The target was a MarR family transcriptional regulator from Alphaproteobacteria.

Target sequence: MSEPPVDTLQFPAHLIRRLHQISVALFADHMARNDIDLTPVQFAAIEAVAHEPGVDQATIAARIAYDRATLGKVIDRLEAKALIQRDVSTTDRRARVVTLTDSGHSLLRRALPIVEELQADILTGLTPAEQVQMTSLLTKATQVGDRLRRAPHRAPAAPLKDD

Starting nanobody (VHH), numbered sequentially like the target: EVQLVESGGGLVQAGGFLRLSCELRGSTFSNIPVAWFRQAPGKEREFVAGMYIEEYYAEFVKGRFTISRDNAKSTVYLQMSSLKPEDTAIYFCARRDFFGRPKVSEYYQYWGRGTQVTVSS

Backbone model:
């Protein structure tokens, strides 16, 4: 009898991708059921602005772990939806700061309890204690992984493709 | 070490008012999810009020209690009015990390020791 093939579907990378797919699907489903037009990254940006009103886009990008170019497009979309506004900084006239509009605050108020609850729905197969532990482990893994991506001065073989 | 220290409990007549305070020590308080829970003798601990960006209230509160926070003082408050004998319980302050269901106690990692509220008829 031949040996069974390696089952790469049990590798962490596949499990992470599968869990991400579940997360995106649940987010979209819960938003649609509540007539809320937000993507996960748009929600993260609105929440970050609510935390620190009047911060610049670079600070928001750092808080939600997105590059500045990608966040710029997200902020443009949120401004077009009248959920945020940009103003000139009172301390640096070359800087743009971001605040929520009344519509942005209202939308966040509607979305927040839904998004908080759906986090546990993503992890439904786990107990509350296991979900807390998993979140802690994911935090640790991503913090270390971010340092590895910033490895010392060596040329990478090639840049990653666009999405 | 993170500590939550409640104060402001006591004996009050029905219809009365109390303000509970909870000071967070040993960590940054700003913008973290916080809540009040209560436990009456012989009953399970139950959610009273919580806040993060918005305020959440248990149905039995019916506008009688208001949660608020002062980030500069690292303190969360529960203003209680129109108190009833049924509100007699130990009131606990709690915080969670940004993950969790707001009204479910198992998601809160840090708890105060509680403050007794007794409402006499």
């Amino acid at each position: 009898m031949s040996e069974p093939p390696v089952d790469t579907l049990q590798f962490p990378a596949h499990l992470i991708r599968r869990l991400h797919q579940i997360s995106v699907a649940l987010f979209a489903d819960h938003m649609a059921r509540n007539d809320i037009d937000l993507t996960p990254v748009q929600f993260a940006a609105i929440e970050a602005v609510a935390h620190e009103p009047g911060v610049d886009q670079a600070t928001i990008a750092a808080r939600i772990a997105y590059d500045r170019a990608t966040l710029g497009k997200v902020i443009d979309r949120l401004e077009a939806k009248a959920l945020i506004q940009r103003d000139v900084s009172t301390t640096d006239r070359r800087a743009r700061v971001v605040t929520l509009t009344d519509s942005g605050h209202s939308l966040l108020r509607r979305a927040l309890p839904i998004v908080e609850e759906l986090q546990a729905d993503i992890l439904t197969g786990l107990t509350p204690a296991e979900q807390v532990q998993m979140t802690s482990l994911l935090t640790k893994a991503t913090q270390v992984g971010d340092r590895l991506r910033r490895a010392p001065h060596r040329a990478p073989a090639a840049p990653l493709k666009d999405d | 070490e993170v500590q939550l220290v409640e104060s402001g409990g006591g004996l009050v007549q029905a219809g009365g008012f109390l303000r509970l305070s909870c000071e967070l020590r040993g960590s940054t308080f700003s913008n973290i999810p916080v809540a009040w829970f209560r436990q009456a003798p012989g009953k399970e601990r139950e959610f009273v009020a919580g806040m993060y960006i918005e305020e959440y209230y248990a149905e039995f509160v019916k506008g009688r209690f208001t949660i608020s926070r002062d980030n500069a003082k690292s303190t969360v408050y529960l203003q209680m009015s129109s108190l009833k004998p049924e509100d007699t319980a130990i009131y606990f302050c709690a915080r969670r990390d940004f993950f969790g269901r707001p009204k479910v106690s198992e998601y809160y990692q840090y708890w105060g020791r509680g403050t007794q509220v007794t409402v006499s008829s």

All structures were computer models, and every effect on binding was predicted from those models rather than measured.

## Round 1: positions 31 and 53

N31Y + I53V was predicted to bind worse than the starting sequence. The pair put an aromatic ring into the binder's CDR1 and shortened a hydrophobic side chain in CDR2. Neither design settled into a reliable binding position, so contacts could not explain the difference.

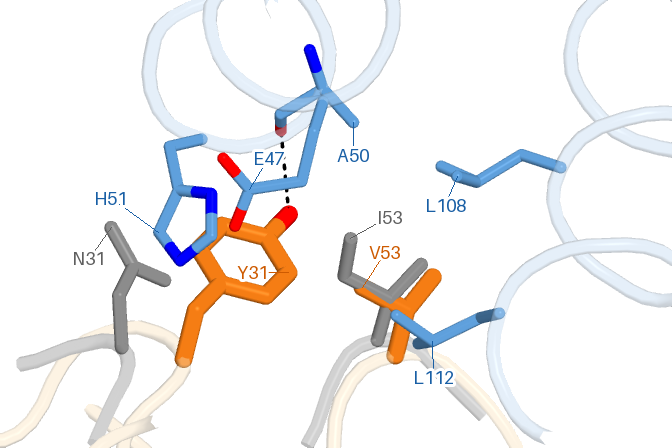
N31Y + I53V near target E47, A50, H51, L108 and L112, with old side chains in gray, new ones in orange and target residues in blue. These views use one predicted model apiece and draw its polar contacts as dashes; the text follows the consensus of the predictions, so the two can differ.

## Round 2: position 100

G100F underperformed in silico. It replaced a flexible CDR3 glycine with a bulky ring, but the binder's placement on the target remained uncertain.

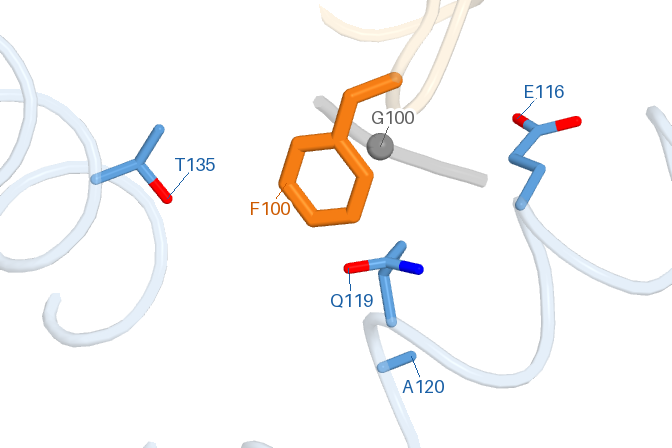
G100F with target E116, Q119, A120 and T135.

## Round 3: position 53

I53P was predicted to be harmful. Proline restricts the backbone and removes an amide hydrogen, which may not have suited CDR2, though no dependable complex was available to show this.

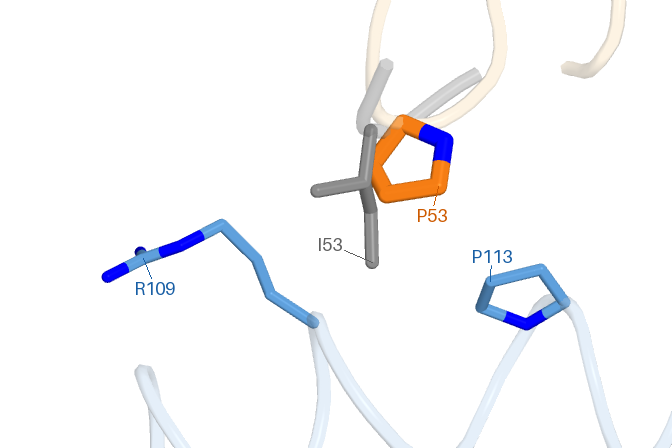
I53P near target R109 and P113, with the old binder superimposed on the new pose.

## Round 4: position 31

N31Y alone was expected to give a weaker binder. Even without I53V, exchanging the small CDR1 amide for tyrosine left the binding mode unresolved.

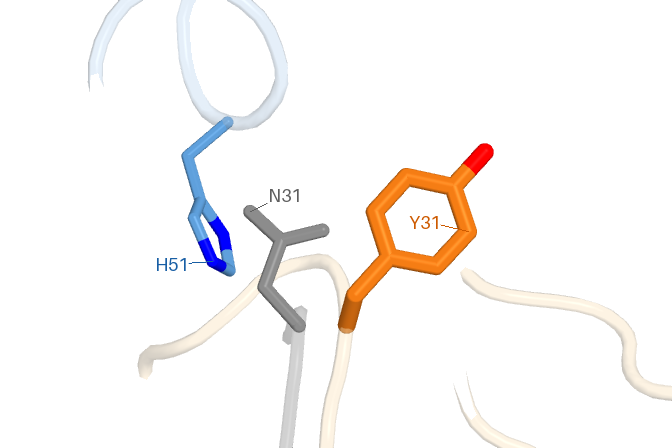
N31Y beside target H51.

## Round 5: positions 54 and 107

E54D + Y107V was predicted to bind worse. It shortened an acidic side chain in CDR2 and removed a ring from CDR3. No trustworthy interface emerged, and neither edit could be singled out as the cause. The starting design remained the parent sequence.

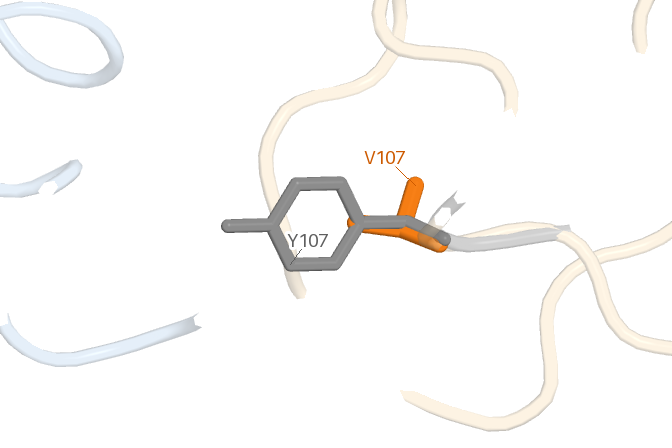
Y107V, with the old binder superimposed on the new pose and no target residue near enough to draw.

## Round 6: position 54

E54Y outperformed the parent sequence in silico by a wide margin and was carried forward. With glutamate at this CDR2 position the binder had no well-defined placement; with tyrosine it did. Y54 hydrogen-bonded to target H105 and packed against L108 and R109, in a helical part of the target.

Tyrosine probably suited the site because its ring could cover leucine and the aliphatic stem of arginine while its hydroxyl reached a polar partner. Glutamate offered no comparable nonpolar surface.

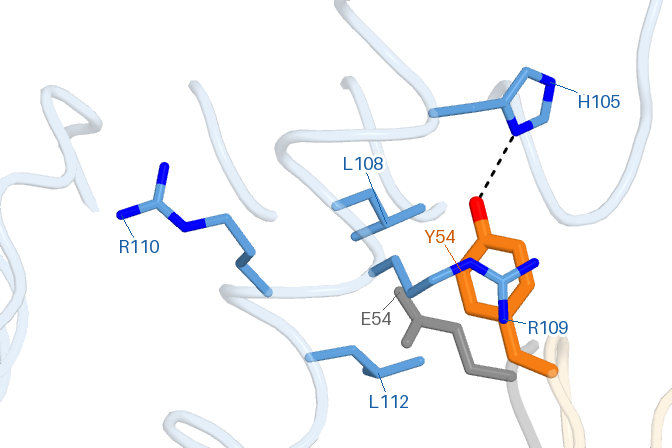
E54Y with target H105, L108, R109, R110 and L112.

## Round 7: position 107

Y107F was expected to be a weaker binder than the new parent sequence. In CDR3, Y107 had rested against target P128 and Q131 and hydrogen-bonded to Q131. Phenylalanine kept the packing but lost the bond, suggesting that the hydroxyl was useful.

Other contacts shifted too. Binder F98 left target T135 and S136, F99 moved from E116 to Q131 and T135, and Y56 gained a hydrogen bond to E116.

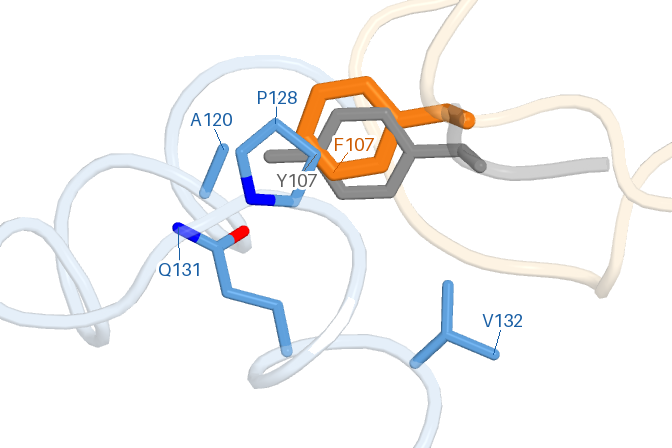
Y107F with target A120, P128, Q131 and V132.

## Round 8: position 107

Y107H was predicted to bind far worse. Histidine retained a hydrogen bond to target Q131 and contact with P128, but packed against V132 in place of Q131, while binder V104 also reached P128. These modest changes did not account for so large a drop. Since histidine fared worse than phenylalanine, a large, mostly nonpolar ring may have mattered more than the hydrogen bond.

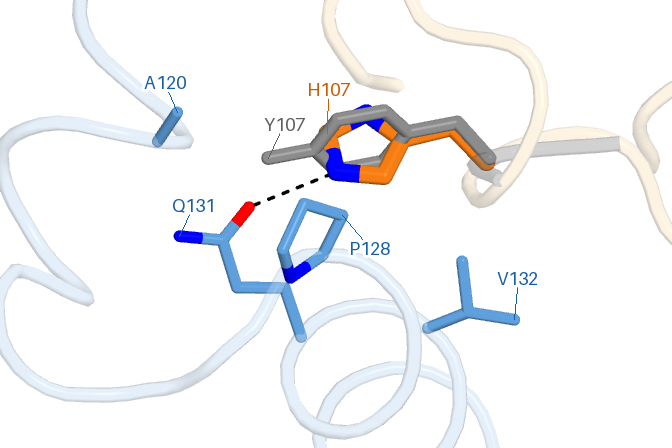
Y107H with target A120, P128, Q131 and V132.

## Round 9: position 54

Y54V underperformed badly in silico. Valine lost tyrosine's hydrogen bond to target H105 and its packing on L108, lying instead against R109, L112 and P113. Elsewhere, binder Y56 gained a hydrogen bond to target E116, but F98 lost S136 and Q109 lost V132. A short, branched side chain apparently could not reach far enough to replace the ring.

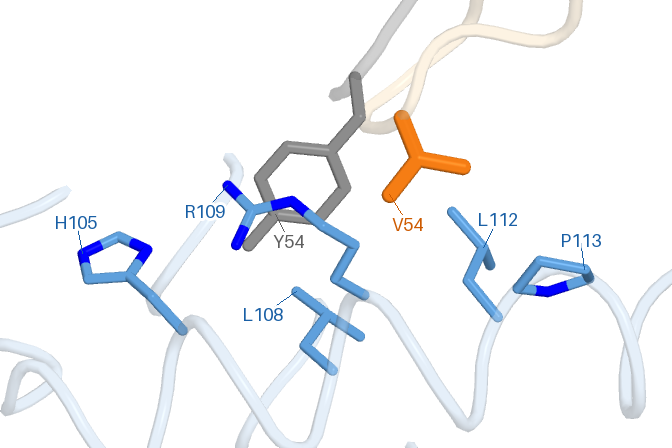
Y54V with target H105, L108, R109, L112 and P113.

## Round 10: position 54

Y54F was predicted to be harmful, though less so than valine. The ring still lay against target L108 and R109 and also met L112, but could not hydrogen-bond to H105. Binder F98 lost target T135 and S136, F99 moved from E116 to Q119 and A120, and Y56 bonded to E116. The comparison suggested that the ring supplied much of tyrosine's benefit and the hydroxyl added to it.

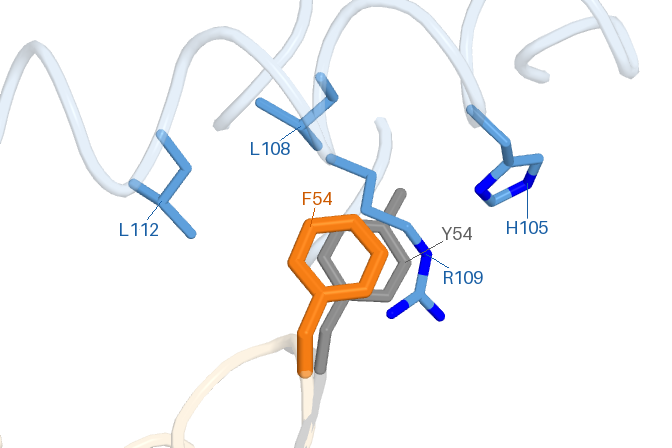
Y54F with target H105, L108, R109 and L112.

## Round 11: position 54

Y54R was expected to be a much weaker binder, and the model no longer placed it reliably on the target. Arginine is long and can donate hydrogen bonds, but it lacks an aromatic ring, and its charge may have been unwelcome beside target R109. Glutamate had also fared poorly here, so the site seemed to prefer a neutral ring to either charge. Y54 stayed.

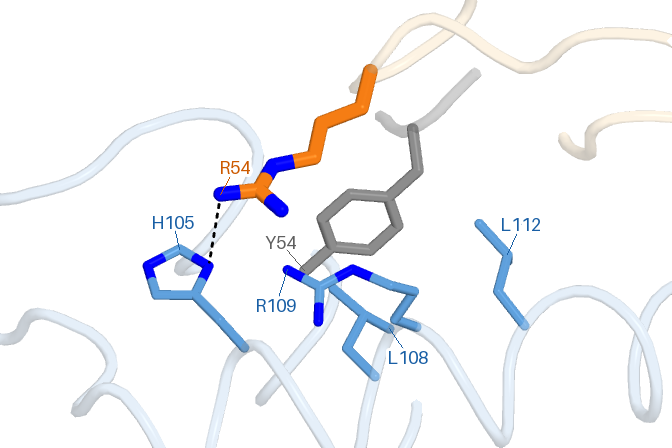
Y54R with target H105, L108, R109 and L112.

## Round 12: position 101

R101A was predicted to bind worse. This CDR3 arginine had formed salt bridges with target E117 and D121 while packing against E117 and A120. Alanine only grazed E116, and binder F99 lost its packing on that same residue. The acidic patch probably favored arginine for both its reach and its charge, and alanine removed the two together.

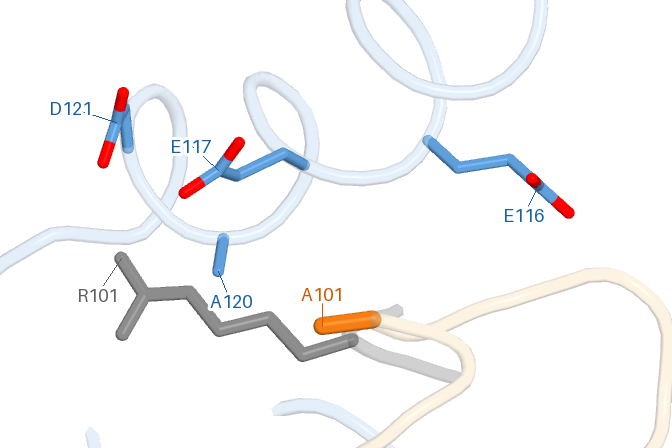
R101A with target E116, E117, A120 and D121.

## Round 13: position 98

F98I underperformed in silico. The CDR3 phenylalanine had covered target V132, T135 and S136, whereas isoleucine made no lasting contact with the target. Hydrophobicity alone was apparently insufficient, and this helical surface seemed to need the length and breadth of the ring.

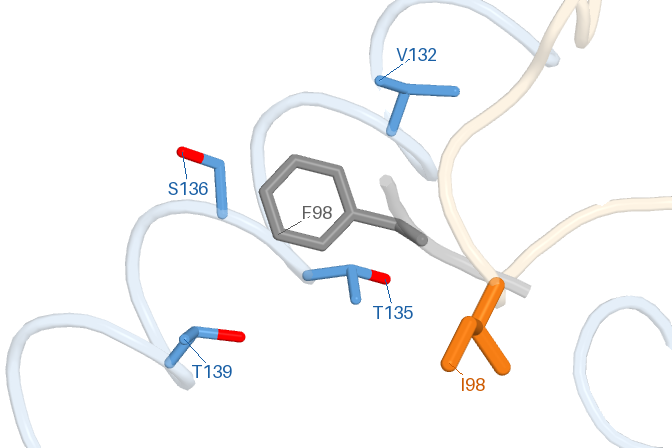
F98I with target V132, T135, S136 and T139.

## Round 14: position 102

P102R was predicted to bind better, and the edited design became the parent sequence. The CDR3 proline had simply packed against target E116. Arginine formed a salt bridge with that glutamate and packed against P113. The gain plausibly came from bringing another positive charge to the acidic stretch already engaged by binder R101, although removing proline may also have relaxed the loop.

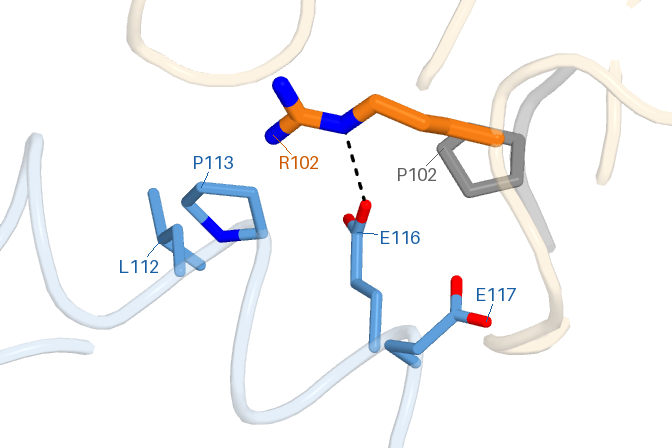
P102R with target L112, P113, E116 and E117.

## Round 15: position 98

F98E was predicted to be very harmful. The ring's contacts with target V132, T135 and S136 dwindled to a faint touch on T135. Binder R101 also lost its salt bridge to D121 and its packing on E117, and Y107 left P128. A new backbone hydrogen bond from binder R102 to target E116 did not compensate.

Like isoleucine, glutamate failed to cover the patch. Placing a charge by this uncharged surface probably added to the cost.

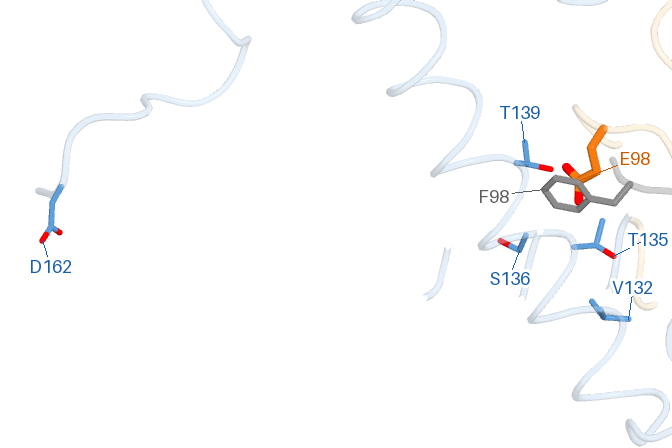
F98E with target V132, T135, S136, T139 and D162.

## Round 16: positions 99 and 100

F99L + G100F outperformed the parent sequence in silico, and both CDR3 edits were kept. F99 had packed against target E116, while L99 only brushed E47, E116 and Q119. G100 had scarcely reached E116, but F100 spread across Q119, A120, L123, Q131 and T135, a surface whose small or aliphatic groups could accommodate a ring.

That packing was a plausible source of the gain, but neither edit was tested alone in this background. G100F had underperformed in round 2, so any benefit may have depended on Y54, R102 or the smaller neighbor L99.

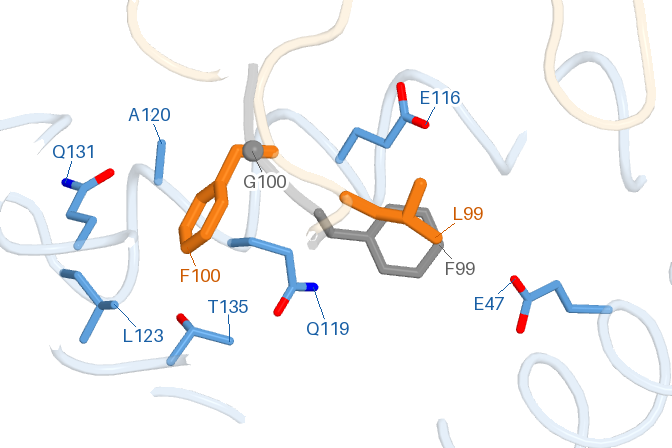
F99L + G100F with target E47, E116, Q119, A120, L123, Q131 and T135.

## The resulting design

The best design carried E54Y + F99L + G100F + P102R. It was predicted to bind far better than the starting nanobody, with a confidently modelled interface.

Final sequence: EVQLVESGGGLVQAGGFLRLSCELRGSTFSNIPVAWFRQAPGKEREFVAGMYIYEYYAEFVKGRFTISRDNAKSTVYLQMSSLKPEDTAIYFCARRDFLFRRKVSEYYQYWGRGTQVTVSS

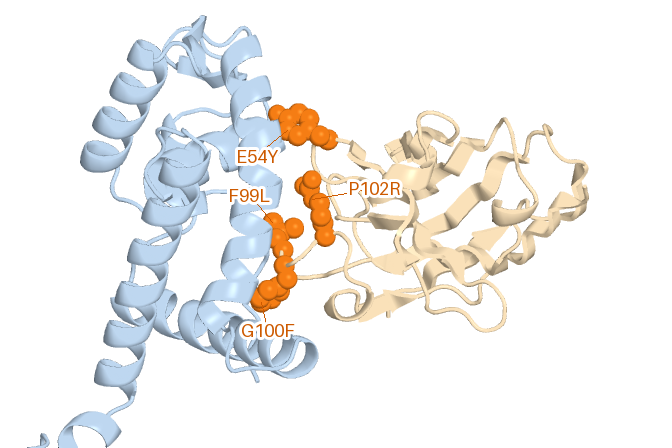
The whole final complex, with the target in pale blue, the binder in pale orange and side chains differing from the start as orange spheres.

## What the predictions favored

In CDR2, the predictions favored tyrosine at binder position 54, with its ring against target L108, R109 and L112 and hydrogen bonds to the side chain and backbone of H105. Nearby, binder Y52 hydrogen-bonded to target E47, I53 packed against A50 and L112, and N31 of CDR1 bonded to the backbone of H51. These supporting contacts were not tested in the docked design.

In CDR3, they favored long, positive side chains facing the acidic stretch: binder R101 for target E117 and D121, and R102 for E116, which binder R96 also paired with. Beside these they favored aromatic rings: F98 over target V132, T135 and S136; F100, accompanied by L99, against the surface around A120 and L123; and Y107 against P128, with its hydrogen bond to Q131.

The predictions argued against a charged or short side chain at 54, isoleucine or glutamate at 98, alanine at 101, histidine at 107, and removing the hydroxyl from Y54 or Y107.